# Redesigning a nanobody against a HIT domain-containing protein

A loop proline, next to an isoleucine, is the landmark of this site on the HIT domain-containing protein from the Microgenomates group. Its ring offers a rigid, nonpolar surface to a binder. Nothing here has been assayed: structures and effects on binding are all predictions.

Target: MNDTSTGSVQDCVFCKIVAGEIPAKKEYEDNDILVFRDIHPKATIHLLIVPKKHIEQFADLVDDTWEIWLKMNKMAQELIASFELRKVGYRLVVNGAGAALIQHLHLHLLGEIEHTMDI

Starting nanobody: QWQLVESGGGLVQAGGSLRLSCTASGFTFSIEFMGWYRQTAGNEREWVALIYSGGIIYYADSVKGRFTISRDNAKNTVYLQMNSLKPEDTAVYYCTAFALNEGKRRLDFYWGQGTPVTVSS

Folding the sequences together gives this model.
Amino acid sequence: MNDTSTGSVQDCVFCKIVAGEIPAKKEYEDNDILVFRDIHPKATIHLLIVPKKHIEQFADLVDDTWEIWLKMNKMAQELIASFELRKVGYRLVVNGAGAALIQHLHLHLLGEIEHTMDI
Amino acid sequence: QWQLVESGGGLVQAGGSLRLSCTASGFTFSIEFMGWYRQTAGNEREWVALIYSGGIIYYADSVKGRFTISRDNAKNTVYLQMNSLKPEDTAVYYCTAFALNEGKRRLDFYWGQGTPVTVSS
């Protein structure tokens, strides 16, 4: 009998990566956030910045989780500097609801983008 | 109408070998990774070996050097060669695929039925 699972903390792939139940190429980790490489990069540099706390989407942010979002964005700025992306271009993307394939808040950092596609 | 069809489990003496296979069918969109988890009584499933669509392979520390995962893309089949088996490898082994849900717009885990492996001392 085949089984599928969706959308809960127990079934969340990013929660499993945070817990060490699924391996990933980690770039940075602290008590609040994890940064790891996307396995299907859309640019030369493609990092995922995620909160360790399971927050489903940007629209769910409240007072204490806003601090985590701030930290995630400060980390993105540090990564832009360390990878020297100001010289070549970068894009920060957050998808929510039906635009996201994984319902765990994640900030994409795409780097070495030489020109911008229409939005 | 996706399927994950597993085979190759069974009873083997310590030091022996088994080869598990898992064929995925009915997935009409990309599979991000396939691989094997295992579960012992009273414990949660733990990852054993994963192979990502880009070819990156991960092994749990407990199986490195003894287990080899491989994929035949033409047959959409993943193999787990298990050598030098130990009694602590006794578990139900589950094939998994992480792929787009039939309802689209979501990546989900898909699981086989599991195949028991018993390693006797």
């Amino acid at each position: 009998m085949n089984d599928t699972s969706t959308g809960s903390v127990q079934d969340c792939v990013f929660c499993k990566i945070v817990a060490g139940e699924i391996p990933a190429k980690k770039e940075y980790e602290d008590n609040d956030i994890l940064v790891f490489r996307d396995i299907h990069p859309k640019a030369t540099i493609h990092l995922l910045i995620v909160p360790k706390k399971h927050i489903e989407q940007f629209a769910d942010l409240v007072d204490d989780t806003w601090e985590i979002w701030l930290k995630m964005n400060k980390m993105a700025q540090e990564l832009i500097a360390s990878f020297e992306l100001r010289k070549v271009g970068y894009r920060l993307v957050v998808n929510g609801a039906g635009a996201a394939l994984i319902q765990h808040l994640h900030l994409h950092l795409l780097g070495e983008i030489e020109h911008t596609m229409d939005i | 109408q996706w399927q994950l069809v597993e085979s190759g489990g069974g009873l083997v003496q310590a030091g022996g070998s088994l080869r598990l296979s898992c064929t995925a069918s009915g997935f009409t969109f990309s599979i991000e990774f396939m691989g094997w988890y295992r579960q012992t009584a009273g414990n949660e499933r733990e990852w054993v070996a994963l192979i990502y669509s880009g070819g990156i392979i991960y092994y749990a520390d407990s199986v490195k050097g003894r287990f080899t995962i491989s994929r035949d893309n033409a047959k959409n089949t993943v193999y787990l060669q298990m050598n030098s088996l130990k009694p602590e490898d006794t578990a139900v082994y589950y094939c998994t695929a992480f792929a787009l849900n039939e309802g689209k717009r979501r990546l989900d885990f898909y699981w086989g039925q599991g195949t028991p492996v018993t390693v006797s001392s």

Numbering runs sequentially along each chain, without an antibody scheme. Initially, binder Trp47, Leu50 and Tyr58 surround that proline, target Pro23. CDR1 and CDR2 reach target His40, while CDR3 covers target Val13, Lys16, Ile22, Leu101 and Ile102. Each variant is built from, and compared with, the working design, meaning the best so far.

## Variant 1: p.Asp108His

Asp108 in CDR3 rests against target Thr6. With histidine, predicted affinity is essentially unchanged, so aspartate stays. His108 finds no steady partner and the pose shifts. Binder Arg106 gains target Gln103, while binder Tyr52 loses its hydrogen bond to the target's Pro23 backbone; such gains and losses may cancel.

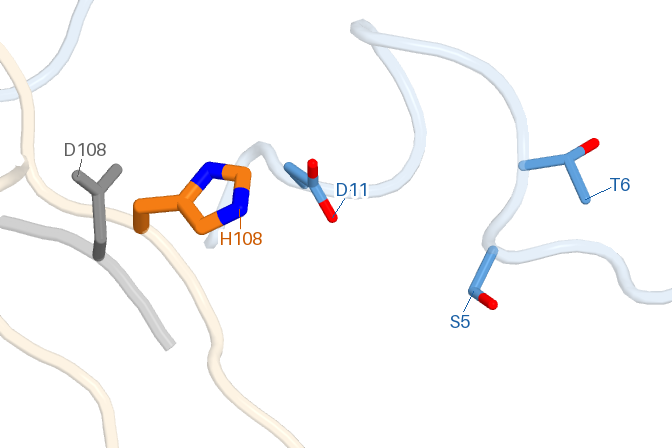
Binder p.Asp108His, with the old side chain gray, the new one orange, and target Ser5, Thr6 and Asp11 blue. Each close-up shows one of several predicted models, with close polar atoms joined by dashes; only those that persist from model to model count as bonds in the text.

## Variant 2: p.Tyr52Pro, p.Ser53Gly and p.Phe109Tyr

In CDR2, Tyr52 hydrogen-bonds to the target's Pro23 backbone and touches Ile39, while Ser53 hydrogen-bonds to target His40. Phe109 in CDR3 lies against target Val13, Lys16 and Ile22. Predicted binding is weaker, and the variant is dropped. No reliable pose emerges, and the effects of reshaping CDR2 and adding a hydroxyl in CDR3 cannot be separated.

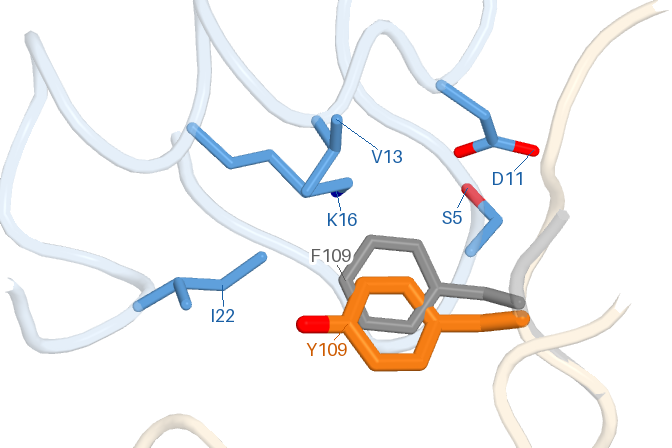
Binder p.Phe109Tyr beside target Val13, Lys16 and Ile22.

## Variant 3: p.Tyr52Phe, p.Tyr58Ile and p.Asp108Thr

Tyr52 engages target Pro23 and Ile39, Tyr58 in CDR2 leans on the same proline, and Asp108 meets target Thr6. The combination is inferior by the score and is discarded. Its placement is uncertain. Phenylalanine cannot make Tyr52's hydrogen bond and isoleucine lacks Tyr58's flat ring, either of which might matter.

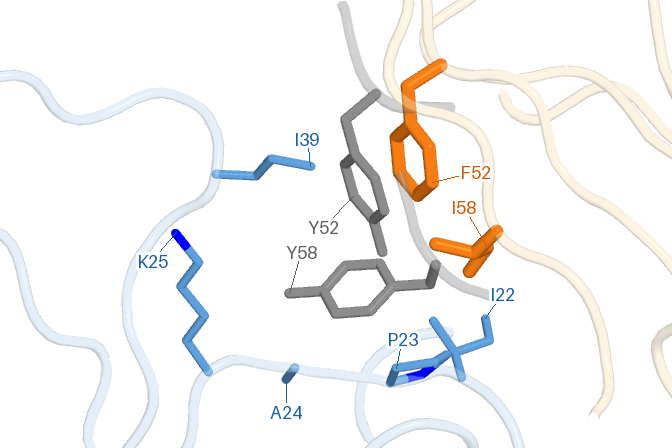
Binder p.Tyr58Ile and p.Tyr52Phe near target Pro23 and Ile39.

## Variant 4: p.Leu50Tyr and p.Ser53Gln

Leu50 in CDR2 contacts target Pro23, and Ser53 hydrogen-bonds to target His40. Predicted affinity holds level, and neither substitution is kept. Tyr50 spans target Ile22 and Pro23, but Gln53 makes no lasting contact, so extra packing may offset a lost hydrogen bond.

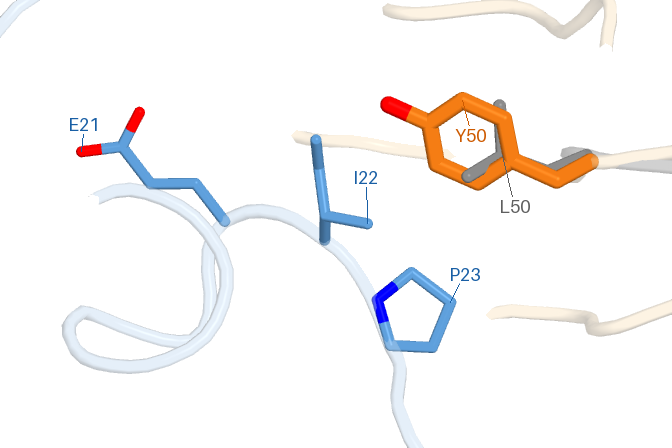
Binder p.Leu50Tyr with target Glu21, Ile22 and Pro23.

## Variant 5: p.Glu32Phe

Glu32 in CDR1 lies against target His40 and hydrogen-bonds to it. The substitution is computed to be neutral, leaving the working design as it is. Phe32 keeps the packing without the bond, and binder Trp47 gains a hydrogen bond to the target's Gly20 backbone. The glutamate therefore seems replaceable.

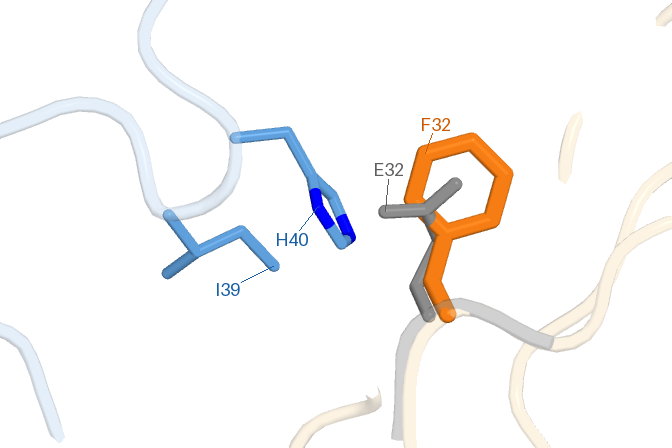
Binder p.Glu32Phe next to target Ile39 and His40.

## Variant 6: p.Glu32Leu and p.Arg105Gly

Glu32, a partner of target His40, changes along with CDR3's Arg105, which grazes target Gly98, Ala100 and Leu101. Predicted affinity decreases, and the pair is set aside. There is no dependable pose to explain this. Glycine may loosen CDR3, though its effect is not isolated.

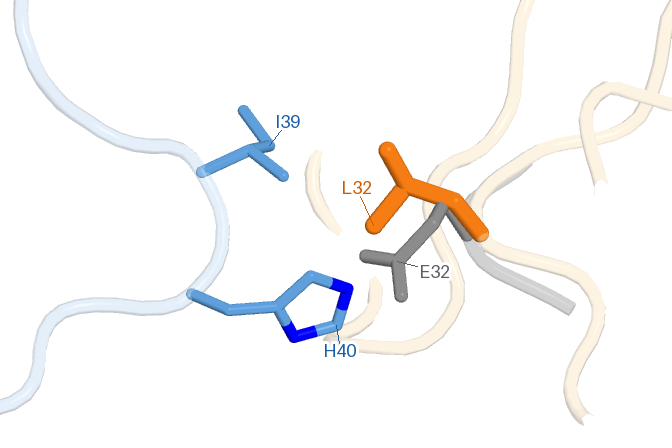
Binder p.Glu32Leu near target Ile39 and His40.

## Variant 7: p.Ser53Asp and p.Arg106Ser

Ser53 hydrogen-bonds to target His40, whereas Arg106 in CDR3 only brushes target Leu101. Predicted affinity is higher, and both substitutions enter the working design.

The contacts do not explain the gain. Each new residue only skims its predecessor's partner, binder Glu32 loses its packing against His40, and binder Tyr52 loses its hydrogen bond. The more negative net charge might contribute.

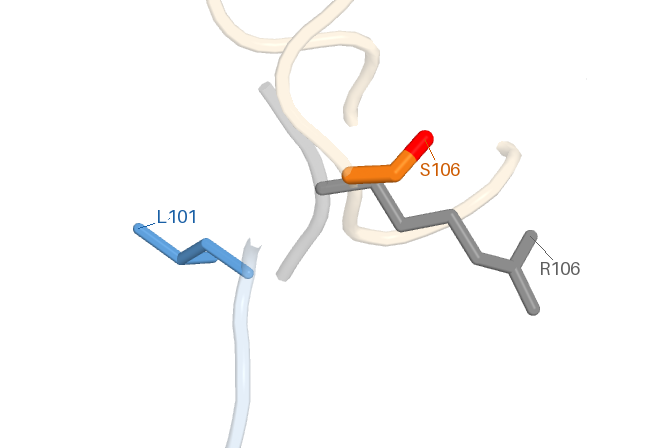
Binder p.Arg106Ser alongside target Leu101.

## Variant 8: p.Phe109Tyr

Phe109 sits against target Val13, Lys16 and Ile22. With only a hydroxyl added, predicted binding is far weaker, so phenylalanine remains. The complex can no longer be placed with confidence. Plausibly, the rigid ring pushes its hydroxyl into a snug, mostly nonpolar spot with no hydrogen-bond partner.

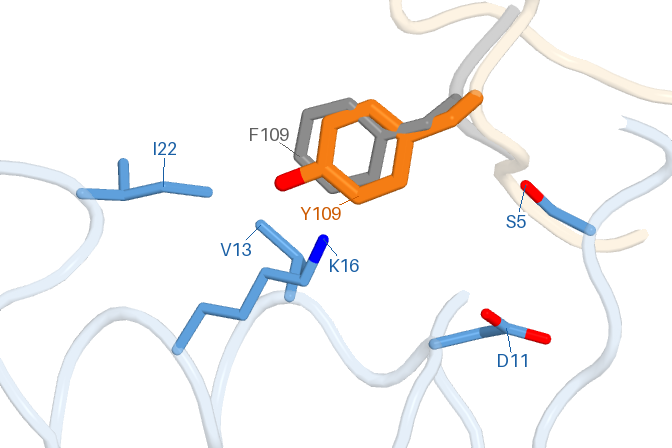
Binder p.Phe109Tyr among target Asp11, Val13, Lys16 and Ile22.

## Variant 9: p.Tyr58Glu

Tyr58 rests on target Pro23. Glutamate here is computed to be unfavorable and is not adopted. The pose is unresolved, but aromatic faces generally pair well with proline, and a carboxylate is probably a poor replacement.

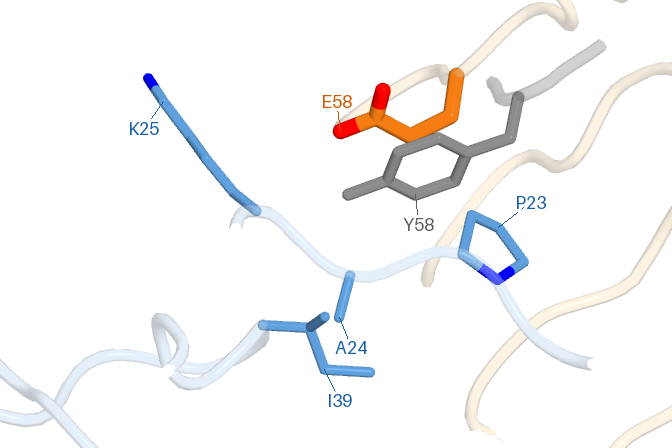
Binder p.Tyr58Glu with target Pro23, Ala24, Lys25 and Ile39.

## Variant 10: p.Tyr58Phe

The same tyrosine on target Pro23 now keeps its ring and loses its hydroxyl. Predicted affinity increases, and Phe58 is carried forward.

In a shifted pose, Phe58 reaches target Pro23, Ala24, Lys25 and Ile39, and binder Phe33 and Phe98 both gain target Ile22. Target Glu21 loses contact with binder Trp47, but also no longer sits near the like charge of binder Glu44. The less polar ring probably allows a better seating of the whole interface.

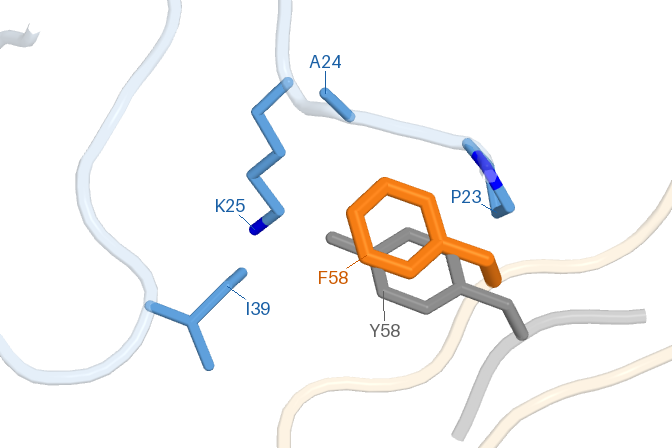
Binder p.Tyr58Phe with target Pro23, Ala24, Lys25 and Ile39.

## Variant 11: p.Phe109Glu

Phe109 now touches target Lys16 and Ile22. The variant is about equal by the score, so Phe109 stays. Glu109 forms a salt bridge with Lys16, and binder Leu107 replaces Phe98 against target Val13. Charge pairing may repay the lost packing: a flexible glutamate can steer its polar end toward the lysine in a way tyrosine perhaps cannot.

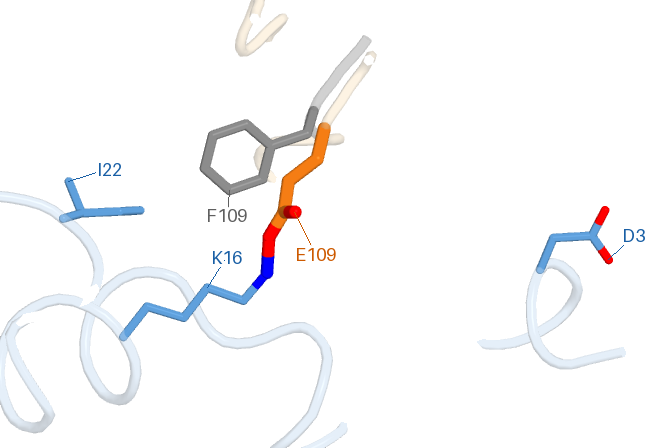
Binder p.Phe109Glu near target Asp3, Lys16 and Ile22.

## Variant 12: p.Phe58Pro and p.Phe109Tyr

Phe58 covers target Pro23, Ala24, Lys25 and Ile39, and Phe109 meets target Lys16 and Ile22. Predicted affinity is much lower, and the variant is rejected. It has no trustworthy pose. Proline removes a broad aromatic surface, but p.Phe109Tyr, already costly alone, could account for the drop.

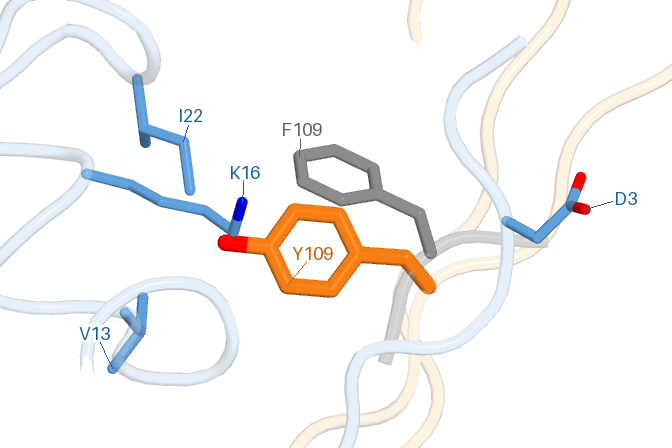
Binder p.Phe109Tyr, laid onto the earlier design's pose, near target Val13, Lys16 and Ile22.

## Variant 13: p.Phe58Trp and p.Phe109Tyr

Phe58, on the target's Pro23 loop, becomes a larger aromatic, while Phe109, on target Lys16 and Ile22, gains a hydroxyl. This pair is far inferior by the score and is not kept. With an uncertain pose and Tyr109 present, it says little about whether tryptophan fits.

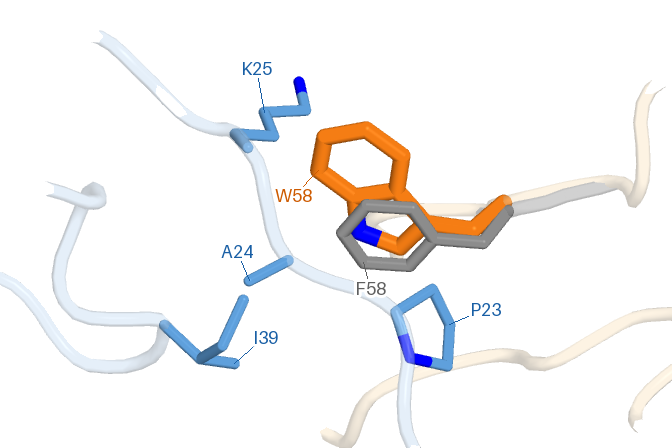
Binder p.Phe58Trp, overlaid on the earlier design's pose, with target Pro23, Ala24, Lys25 and Ile39.

## Variant 14: p.Gly54Asn

Gly54 in CDR2 has no consistent contact with the target. With asparagine, predicted binding is stronger, and the working design takes it up. Asn54 hydrogen-bonds to the target's Ile39 backbone and to His40, and also lies against that histidine. An amide can both donate and accept hydrogen bonds, which likely suits this loop's polar groups.

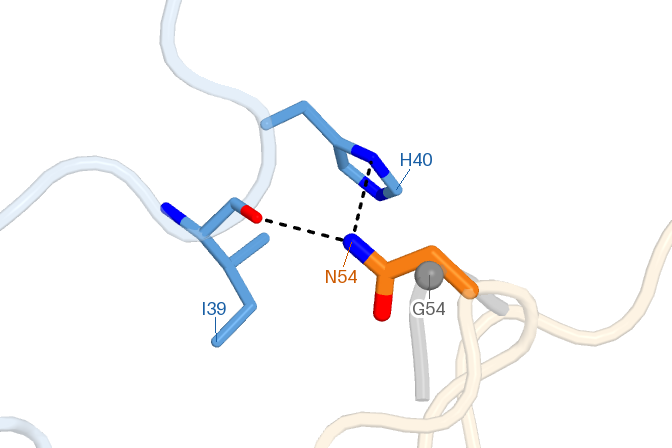
Binder p.Gly54Asn beside target Ile39 and His40.

## Variant 15: p.Phe33Trp

Phe33 in CDR1 presses against target Ile22. Enlarging it is computed to be highly unfavorable, so Phe33 is retained. Trp33 hardly reaches Ile22, and binder Phe98 loses that residue too, although binder Leu107 gains target Leu101. The indole appears too bulky to preserve the packing around the isoleucine.

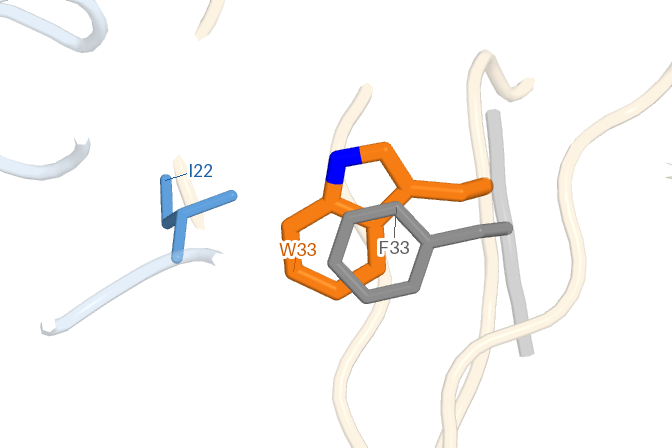
Binder p.Phe33Trp next to target Ile22.

## Variant 16: p.Glu32Leu, p.Leu100Tyr and p.Leu107Phe

Glu32 hydrogen-bonds to target His40. In CDR3, Leu100 has no regular partner and Leu107 just skims target Asp11. The variant is superior by the score and becomes the working design.

Tyr100 settles against target Leu101, and Phe107 against Leu101 and Ile102, while Leu32 only grazes target His40. Aromatic cover for that nonpolar loop is the likeliest reason, but no single substitution can be credited.

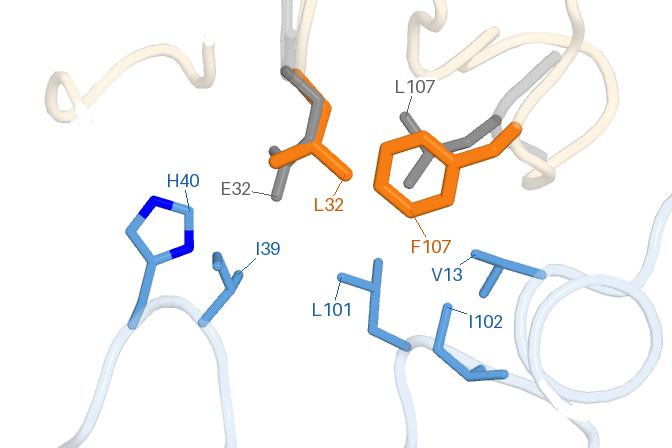
Binder p.Leu107Phe and p.Glu32Leu with target His40, Leu101 and Ile102.

## Variant 17: p.Tyr100Arg, p.Phe107Ser and p.Phe109Tyr

Tyr100 contacts target Leu101, Phe107 covers Leu101 and Ile102, and Phe109 rests on target Lys16 and Ile22. Predicted affinity decreases sharply, and the working design stands. Arg100 merely brushes Leu101, and Ser107 has only slight contact with target Asp11. Tyr109 keeps its predecessor's partners, and binder Phe98 gains target Lys16. Uncovering the nonpolar loop probably hurts, and the hydroxyl may add to the cost.

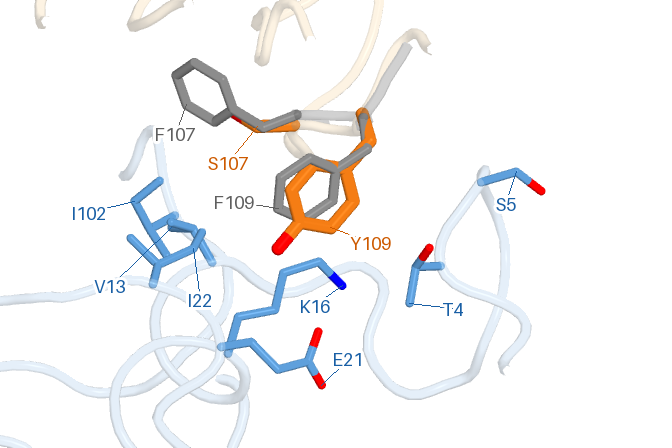
Binder p.Phe109Tyr and p.Phe107Ser near target Val13, Lys16, Ile22 and Ile102.

## The final design

Variant 16 is the best overall, with predicted affinity far higher than the start. It carries p.Glu32Leu, p.Ser53Asp, p.Gly54Asn, p.Tyr58Phe, p.Leu100Tyr, p.Arg106Ser and p.Leu107Phe.

Final sequence: QWQLVESGGGLVQAGGSLRLSCTASGFTFSILFMGWYRQTAGNEREWVALIYDNGIIFYADSVKGRFTISRDNAKNTVYLQMNSLKPEDTAVYYCTAFAYNEGKRSFDFYWGQGTPVTVSS

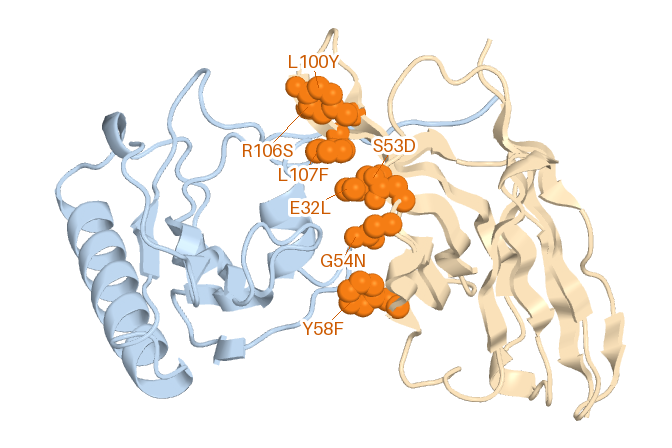
The final complex, with the target pale blue, the binder pale orange, and side chains that differ from the start as orange spheres.

## What this target wants from a binder

The predictions favor nonpolar, largely aromatic cover over most of the site. Binder Trp47, Leu50 and Phe58 surround target Pro23, with phenylalanine preferred to tyrosine or glutamate at 58. Binder Phe33, Phe98 and Phe109 gather around target Ile22. Binder Tyr100 and Phe107 cover the target's Leu101 and Ile102 patch, though their support comes only from combined substitutions.

Near target Ile39 and His40, the predictions favor short polar side chains, most clearly asparagine at binder position 54. In the final model it hydrogen-bonds to the Ile39 backbone, while binder Asp53 bonds to His40. Binder Lys104 also forms a salt bridge with target Asp11, a pairing no variant tests.

The predictions argue against tryptophan at binder position 33, glutamate at 58 and tyrosine at 109. Position 109 does tolerate glutamate paired with target Lys16, which suggests that a polar group there needs a partner it can reach.